The starting design is an antibody Fv set against a largely helical surface of a tail fiber assembly protein from Yersiniaceae.

Starting design: VH: QVQLVQSGAEVKKPGSSVKVSCKASGYTSTYLAINWVRQAPGQGLEWMGWIYPDEGIAYYNPKFKGRVTITADKSTSTAYMELSSLRSEDTAVYYCARQGEYGALGYWGQGTTVTVSS VL: DIVMTQSPDSLAVSLGERATINCRSSQSLEGSLGSNYLEWYQQKPGQPPKLLIYKASNRASGVPDRFSGSGSGTDFTLTISSLQAEDVAVYYCFHKRSFPETFGGGTKVEIK

Target: MYQRALAGDYGVVSVCPDDGNYYEWDCSGWVLARTHAELEQEADEYKKANLLTLAAEAIAPLQDAVDLAIATDSEKELITAWKKYRVLLMKIDIAQSPDIIWPVVPE

A model of the two together, with the target as the first chain:
């Protein structure tokens, strides 16, 4: 939106841009500090971590049943779905926030 | 500019249930979690769980072991916390909080006082 | 569960002096990428909590420069470099490293 002044040492941006981005004053003009996308990226990092934890907790008892050879066919299908979900979560590139497509939750 | 407005205070008898609502307004993203936190009189903060409204997934503090249910209605931007089998020690202020731009609890509701008395 | 222990339970500090609040976790809060999943919240009487610090040392938007967070692993500190009257509150640390997420017991800060 705004750009710094062409007068060398002097900023020309007299009003902080109101475009949802985070700006700082560097003694000569407003400088973009963090984009709206970068601010949302931190929230998406937490979401990825939360969903990975949830997936790990869903998998653990199912994996125990499989390891003990007492898993039902339904449990075998469910653990496969949760493992696929976890793999898709691990592949998420947080740098693409906010354009992340979150995988569908099993069940 | 995000605002969270909670339902009003409640007085309940032991053994009953309470359902507290939390309506979000302003710039609101449903892909971010709504958390529930409570505070008994004179006590500290206690995390109860969260929900991601888009996914419909909730996660609960095991301390509440099946007594708490957290839900969301995306069409009204409202989250709910229901606590069942109420006991006197459930007397507290109940807060909803939404993850902010940093993934931390940046936006808080005003709190809902729930009093459980015989 | 990760246990969060705050010290002191209460603290009386003269206006303009430094207040130091400590938080210790029973397990490391450091993730694989080096971030420490520790937050600080301020709660004034009759009000909901307010976020001060996220990821141990990052000041949230609108939080005055006198508030700073430091530490890593299991030992964390919130510092108020020059206590103001409006800083009278209870301060809580909170971790998001694993579930359940837990608060510390709180530290009450008062004017001496």
């Amino acid at each position: 939106m705004y750009q710094r002044a062409l007068a060398g040492d002097y900023g020309v941006v007299s009003v902080c841009p109101d475009d949802g981005n985070y700006y700082e004053w560097d003694c000569s003009g407003w400088v973009l500090a963090r984009t709206h996308a970068e601010l949302e990226q931190e929230a998406d990092e937490y979401k990825k971590a939360n969903l990975l934890t949830l997936a790990a907790e869903a998998i653990a008892p199912l994996q125990d049943a499989v390891d003990l050879a007492i898993a039902t066919d339904s449990e075998k299908e469910l653990i496969t779905a949760w493992k696929k979900y976890r793999v898709l979560l691990m592949k998420i590139d947080i740098a693409q926030s906010p354009d992340i497509i979150w995988p569908v939750v099993p069940e | 500019q995000v605002q969270l407005v909670q339902s009003g205070a409640e007085v309940k008898k032991p053994g009953s249930s309470v359902k507290v609502s939390c309506k979000a307004s302003g710039y609101t993203s449903t892909y971010l979690a709504i958390n529930w936190v409570r505070q008994a009189p004179g006590q500290g903060l206690e995390w109860m769980g969260w929900i991601y409204p888009d996914e419909g997934i909730a996660y609960y503090n095991p301390k509440f072991k099946g007594r708490v249910t957290i839900t969301a209605d995306k069409s009204t931007s409202t989250a709910y916390m229901e606590l069942s089998s109420l006991r006197s020690e459930d007397t507290a202020v109940y807060y909803c909080a939404r993850q902010g731009e940093y993934g931390a609890l940046g936006y808080w509701g005003q709190g809902t006082t729930v009093t459980v008395s015989s | 569960d990760i246990v969060m222990t705050q010290s002191p339970d209460s603290l009386a500090v003269s206006l303009g002096e430094r207040a130091t609040i400590n938080c210790r976790s029973s397990q490391s809060l450091e993730g694989s990428l080096g971030s420490n999943y520790l937050e600080w919240y301020q709660q004034k009487p009759g009000q909901p909590p307010k976020l001060l610090i996220y990821k141990a040392s990052n000041r949230a938007s609108g939080v005055p420069d006198r508030f700073s967070g430091s530490g890593s692993g299991t030992d964390f500190t919130l510092t108020i470099s020059s206590l103001q009257a409006e800083d009278v509150a209870v301060y809580y640390c909170f971790h998001k490293r694993s579930f359940p997420e837990t608060f510390g017991g709180g530290t009450k800060v008062e004017i001496k």

All structures and outcomes here are computed predictions, untested by experiment. Binder residues carry H: or L: for the heavy or light chain, target residues have no prefix, and numbering is sequential along each chain.

CDR-H2 supplies much of the interface: H:Trp50 and H:Tyr52 meet Asn50, H:Glu55 forms a salt bridge with Lys47, and H:Ile57 and H:Tyr59 cover Leu54. CDR-H1 reaches His36 and Lys47, CDR-H3 lies against Leu39 and Glu42, and the light chain's partners include Arg34, Tyr46 and Thr53. Each round is compared with the parent sequence, the best design so far.

## Round 1

Problem: Does H:Ile57Val impair binding?

Solution: No, predicted binding improves, and the replacement is kept. Valine, one carbon smaller, rests against Leu54 and Val105 just as isoleucine does, while L:Tyr54 loses its hydrogen bond to Arg34. Either side chain suits this hydrophobic patch, and the contacts do not explain the gain.

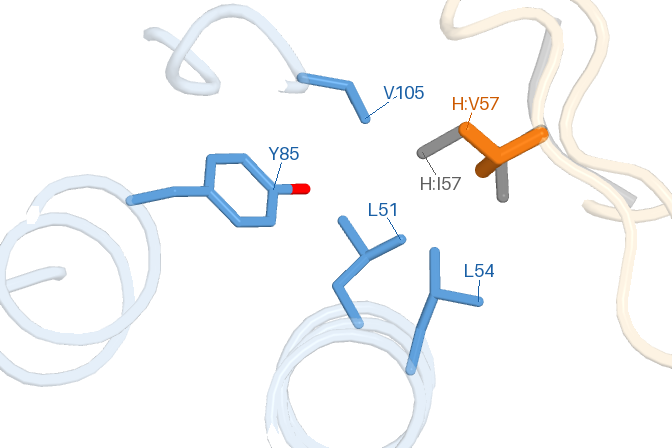
H:Ile57Val, with the old side chain gray, the new one orange, and target residues Leu51, Leu54, Tyr85 and Val105 blue. Dashes in these pictures mark polar contacts in a single prediction; a bond that most other predictions lack is treated as absent in the text.

## Round 2

Problem: Does H:Tyr52Ile give the target a stronger partner than the parent sequence?

Solution: No, a far weaker one is predicted, and it is dropped. Tyrosine lies against Lys47 and Asn50 and hydrogen-bonds to the latter. With isoleucine, the binder cannot be placed reliably, perhaps because a short, nonpolar side chain offers neither reach nor hydrogen bonding.

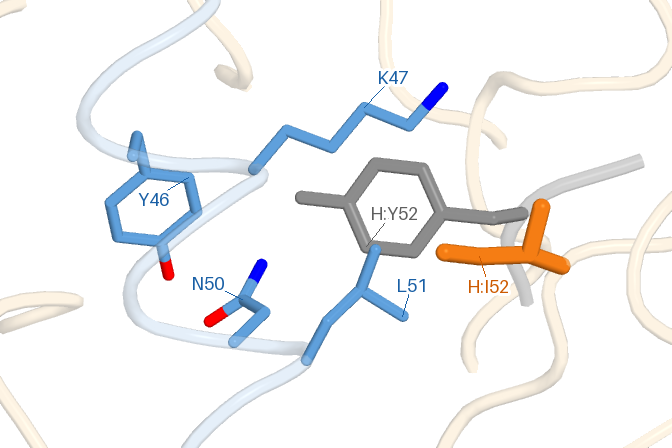
H:Tyr52Ile beside Tyr46, Lys47, Asn50 and Leu51.

## Round 3

Problem: Is H:Tyr52Arg/H:Gly103Phe likely to strengthen binding?

Solution: No, it is predicted to weaken it, so the parent sequence stays. Arginine gives up the Lys47 and Asn50 contacts and finds no lasting partner. In CDR-H3, where glycine grazes Glu42, Ala43 and Tyr46, phenylalanine presses on Leu39 and Glu42. The binder sits differently, and neither replacement can be blamed alone.

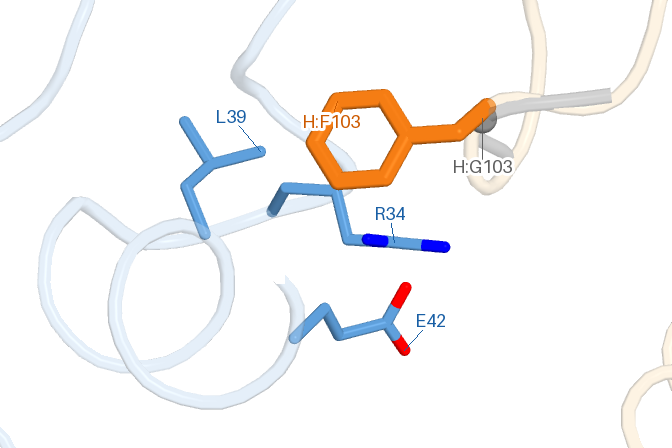
H:Gly103Phe near Arg34, Leu39 and Glu42, with the old binder laid onto the new pose.

## Round 4

Problem: Does H:Tyr31Phe/L:Phe99Asn render the binder less effective?

Solution: Yes, it is modelled as less effective and set aside. In CDR-H1, position 31 loses its backbone hydrogen bond to Lys47. In CDR-L3, asparagine keeps the Thr53 contact and trades packing against Asn50 for a hydrogen bond. L:Tyr54 regains its bond to Arg34, but these additions apparently do not cover the losses.

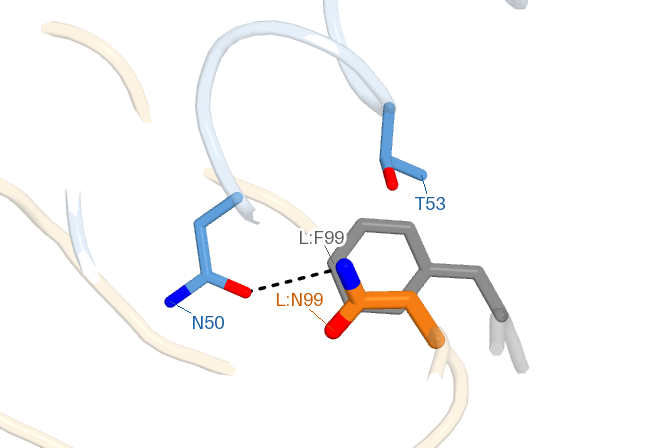
L:Phe99Asn beside Asn50 and Thr53.

## Round 5

Problem: What is the expected effect of H:Ala58Leu/H:Gly103Ala/L:Glu101Val?

Solution: It is expected to diminish binding and is not kept. H:Ala103 settles against Tyr46, while the other two positions lose faint contacts with Leu54 and Asn50. The binder shifts, gaining contacts with His36 and Trp102, but CDR-H2 loses packing against Asn50, Leu54 and Val105, which may account for the decline.

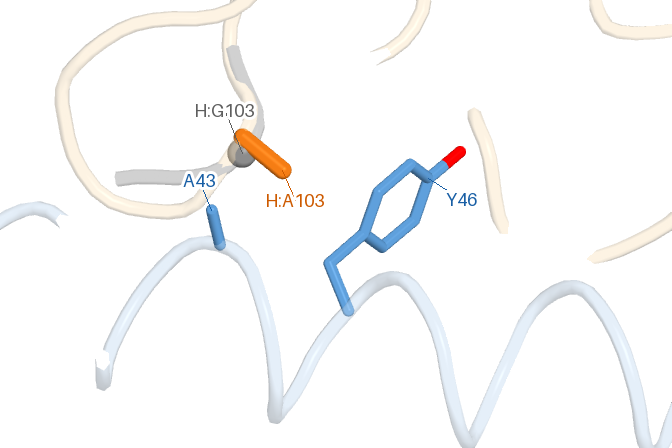
H:Gly103Ala near Ala43 and Tyr46, with the old binder superposed on the new pose.

## Round 6

Problem: Does H:Leu32Met/H:Tyr52Arg/L:Phe99Gln impair binding?

Solution: No; predicted binding is about the same, and the parent sequence stands. The binder adopts another orientation. H:Met32 meets Tyr22 instead of brushing Ala43, and H:Arg52 leaves Lys47 and Asn50 for a salt bridge with Glu40. L:Gln99 exchanges packing against Asn50 and Thr53 for a Tyr46 contact and a backbone hydrogen bond to Asn50. Together these may compensate for the missing tyrosine.

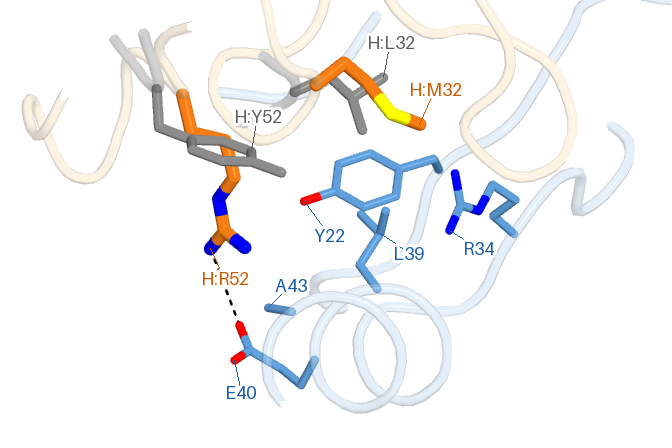
H:Tyr52Arg/H:Leu32Met near Tyr22, Glu40 and Ala43, with the old binder laid onto the new pose.

## Round 7

Problem: Does H:Tyr59Leu/H:Tyr102Phe make a stronger partner for the target?

Solution: Yes, a stronger one is predicted, and both replacements carry forward. Leucine gives up tyrosine's hydrogen bond to Glu57 but nestles against Thr53, Leu54 and Glu57. Position 102 loosens from Leu39, only skimming it, Glu42 and Ala43. As the binder shifts, L:Phe99 leaves Asn50, while H:Tyr31 gains packing against Lys47 and Trp102 and a hydrogen bond to Trp102. Some of the benefit may therefore arise away from either replacement.

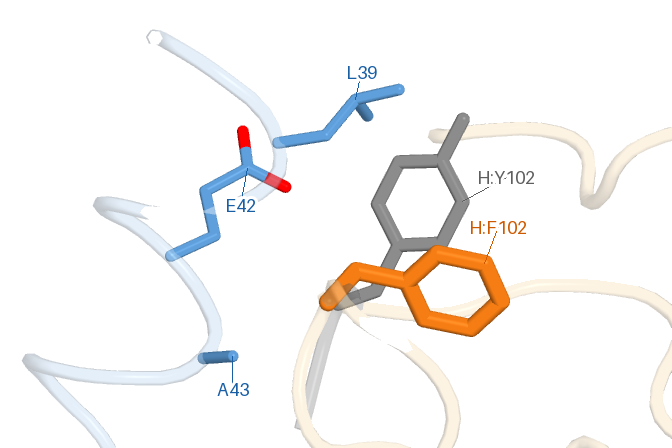
H:Tyr102Phe near Leu39, Glu42 and Ala43, with the old binder superposed on the new pose.

## Round 8

Problem: Is L:Lys96Ser likely to strengthen binding?

Solution: No, it is predicted to be roughly neutral and is not adopted. Lysine's long chain lies against Tyr46, which serine scarcely reaches. Tyr46 also loses H:Gln99 and L:Glu101 as partners but gains L:Tyr37 and L:Glu39, suggesting an even exchange.

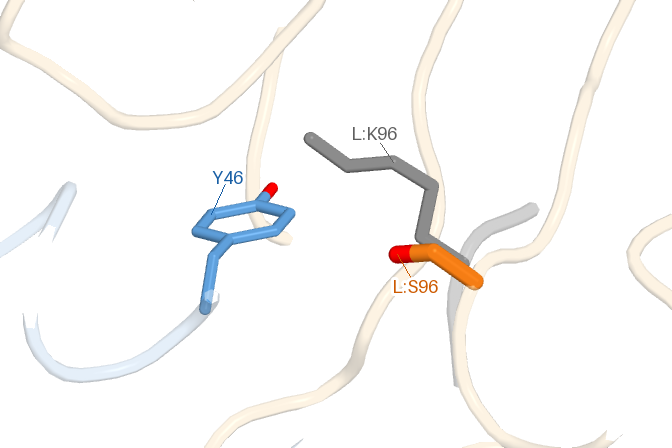
L:Lys96Ser beside Tyr46.

## Round 9

Problem: Does H:Ser29Gly/H:Glu101Tyr make the binder less effective?

Solution: No; it is modelled as about equally effective, so the parent sequence remains. Position 29 has no stable contact either way. H:Tyr101 adds packing against Leu39 and retains the hydrogen bond to Ala43, which joins two backbones and needs no particular side chain. The binder shifts, and gains and losses elsewhere seem to cancel.

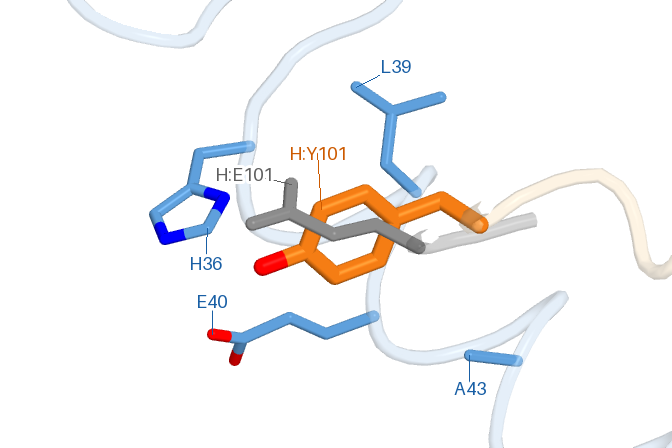
H:Glu101Tyr among His36, Leu39, Glu40 and Ala43.

## Round 10

Problem: What effect should we expect from L:Phe99Tyr?

Solution: Essentially none is expected, and phenylalanine stays. Both rings rest on Thr53 and Glu57, and the added hydroxyl makes no new bond to the target.

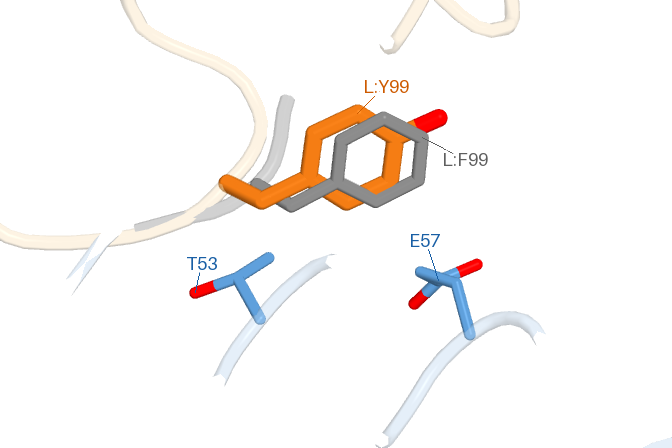
L:Phe99Tyr beside Thr53 and Glu57.

## Round 11

Problem: Does H:Ser29Gly/H:Glu101Tyr/L:Asn58Asp impair binding?

Solution: No; computed binding is left about intact, and the parent sequence is retained. Position 29 remains unengaged, and in a shifted pose H:Tyr101 trades the Ala43 bond for contact with Leu39. In CDR-L2, aspartate turns a hydrogen bond with Arg34 into a salt bridge. Such bridges can bring little, since charges must shed water to pair.

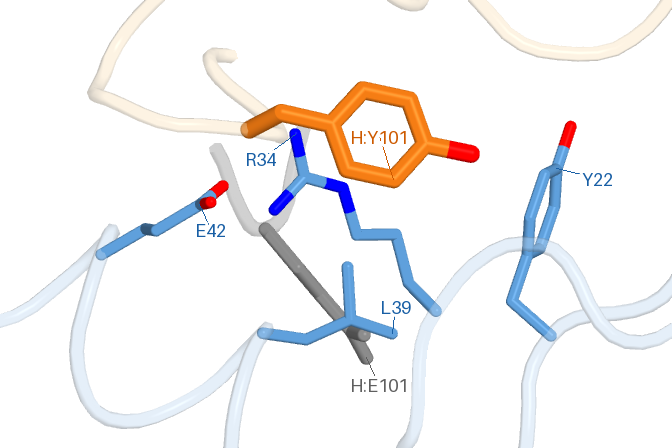
H:Glu101Tyr near Tyr22, Arg34, Leu39 and Glu42, with the old binder laid onto the new pose.

## Round 12

Problem: Does H:Thr28Leu/H:Ala58Thr/H:Glu101Tyr give the target a stronger partner?

Solution: No, a roughly equivalent one is predicted, and nothing carries forward. Position 28, previously unengaged, just reaches Glu40, and position 58 still only brushes Leu54. H:Tyr101 again swaps Ala43 for Leu39, and H:Tyr27 gains contact with His36, apparently too little to matter.

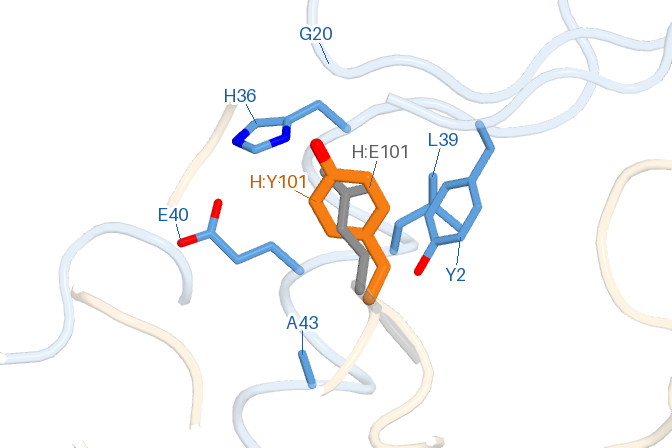
H:Glu101Tyr near His36, Leu39, Glu40 and Ala43, with the old binder superposed on the new pose.

## Round 13

Problem: Is H:Thr28Leu/H:Glu101Tyr/L:Lys96Ser likely to strengthen binding?

Solution: Yes, stronger binding is predicted, and all three join the parent sequence. H:Leu28 grazes Glu40, L:Ser96 keeps the Tyr46 contact, and H:Tyr101 leaves Ala43 for the aromatic Tyr22. The binder shifts, letting H:Tyr27 hydrogen-bond to Glu40 and H:Phe102 lean on Glu42. Each replacement has appeared in a neutral round, so the gain plausibly depends on the combination and its new seating.

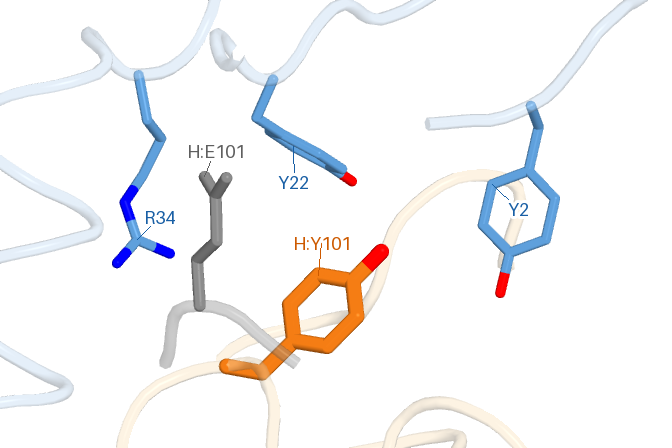
H:Glu101Tyr near Tyr2, Tyr22 and Arg34, with the old binder laid onto the new pose.

## Round 14

Problem: Does H:Ser29Gly/L:Asn58Asp/L:Phe99Leu render the binder less effective?

Solution: No; it is computed to be about as effective, and the parent sequence holds. Position 29 still has no partner. L:Asp58 pairs with Arg34, where asparagine now makes no lasting contact, but sits near the similarly charged Glu42. L:Leu99 keeps Glu57 and loses Thr53. New contacts elsewhere with Glu45, Tyr46 and Ala49 may offset these costs.

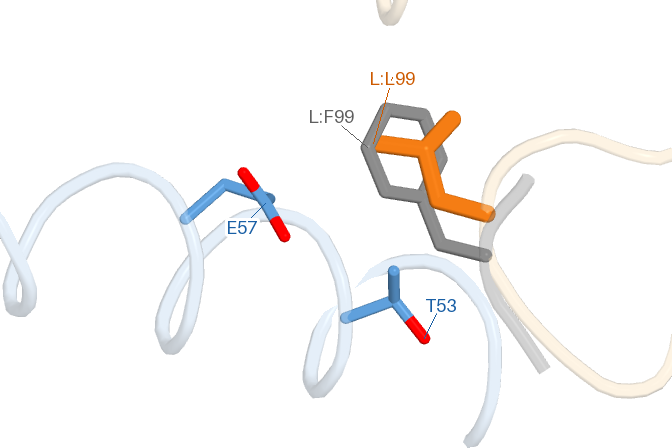
L:Phe99Leu beside Thr53 and Glu57.

## Round 15

Problem: What is the expected effect of H:Tyr31Phe alone?

Solution: It is expected to diminish binding, so tyrosine stays. Tyrosine lies against Asp44, Lys47 and Trp102, with hydrogen bonds to Asp44 and Trp102 and a backbone one to Lys47. Phenylalanine merely grazes Lys47, the binder shifts, and H:Tyr27 loses its bond to Glu40. Only a hydroxyl is removed, so that group probably holds the ring in place.

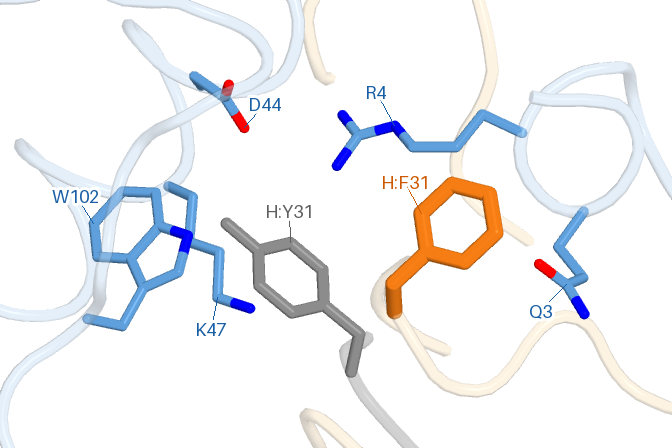
H:Tyr31Phe among Gln3, Arg4, Asp44, Lys47 and Trp102.

## What the target wants

The best design comes from round 13 and is predicted to bind far better than the start. It carries H:Thr28Leu/H:Ile57Val/H:Tyr59Leu/H:Glu101Tyr/H:Tyr102Phe/L:Lys96Ser.

Final design: VH: QVQLVQSGAEVKKPGSSVKVSCKASGYLSTYLAINWVRQAPGQGLEWMGWIYPDEGVALYNPKFKGRVTITADKSTSTAYMELSSLRSEDTAVYYCARQGYFGALGYWGQGTTVTVSS VL: DIVMTQSPDSLAVSLGERATINCRSSQSLEGSLGSNYLEWYQQKPGQPPKLLIYKASNRASGVPDRFSGSGSGTDFTLTISSLQAEDVAVYYCFHSRSFPETFGGGTKVEIK

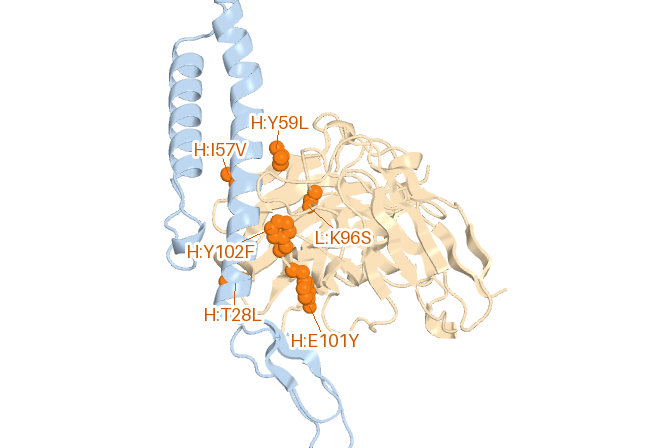
The final complex, with the target pale blue, the binder pale orange, and side chains that differ from the start as orange spheres.

The predictions favor two tyrosines that both pack and hydrogen-bond: H:Tyr31 at Asp44, Lys47 and Trp102, and H:Tyr52 at Lys47 and Asn50. H:Tyr27, H:Trp50 and the H:Glu55 salt bridge accompany them, though no round tests these three.

Around this core, they favor compact hydrophobic side chains, with H:Val57 at Leu54 and Val105 and H:Leu59 against Glu57, and aromatic rings in CDR-H3, with H:Tyr101 at Tyr22 and H:Phe102 at Glu42 and Glu45. Only the valine improves predicted binding in isolation; the others, like H:Leu28 and L:Ser96, succeed within combinations. At Thr53 and Glu57, L:Phe99 can equally be tyrosine.

The predictions argue against removing the H:Tyr31 hydroxyl or putting isoleucine in place of H:Tyr52. They also suggest caution about enlarging H:Gly103, although both such variants carry other replacements, and they show no net reward for the designs that add a salt bridge to Arg34.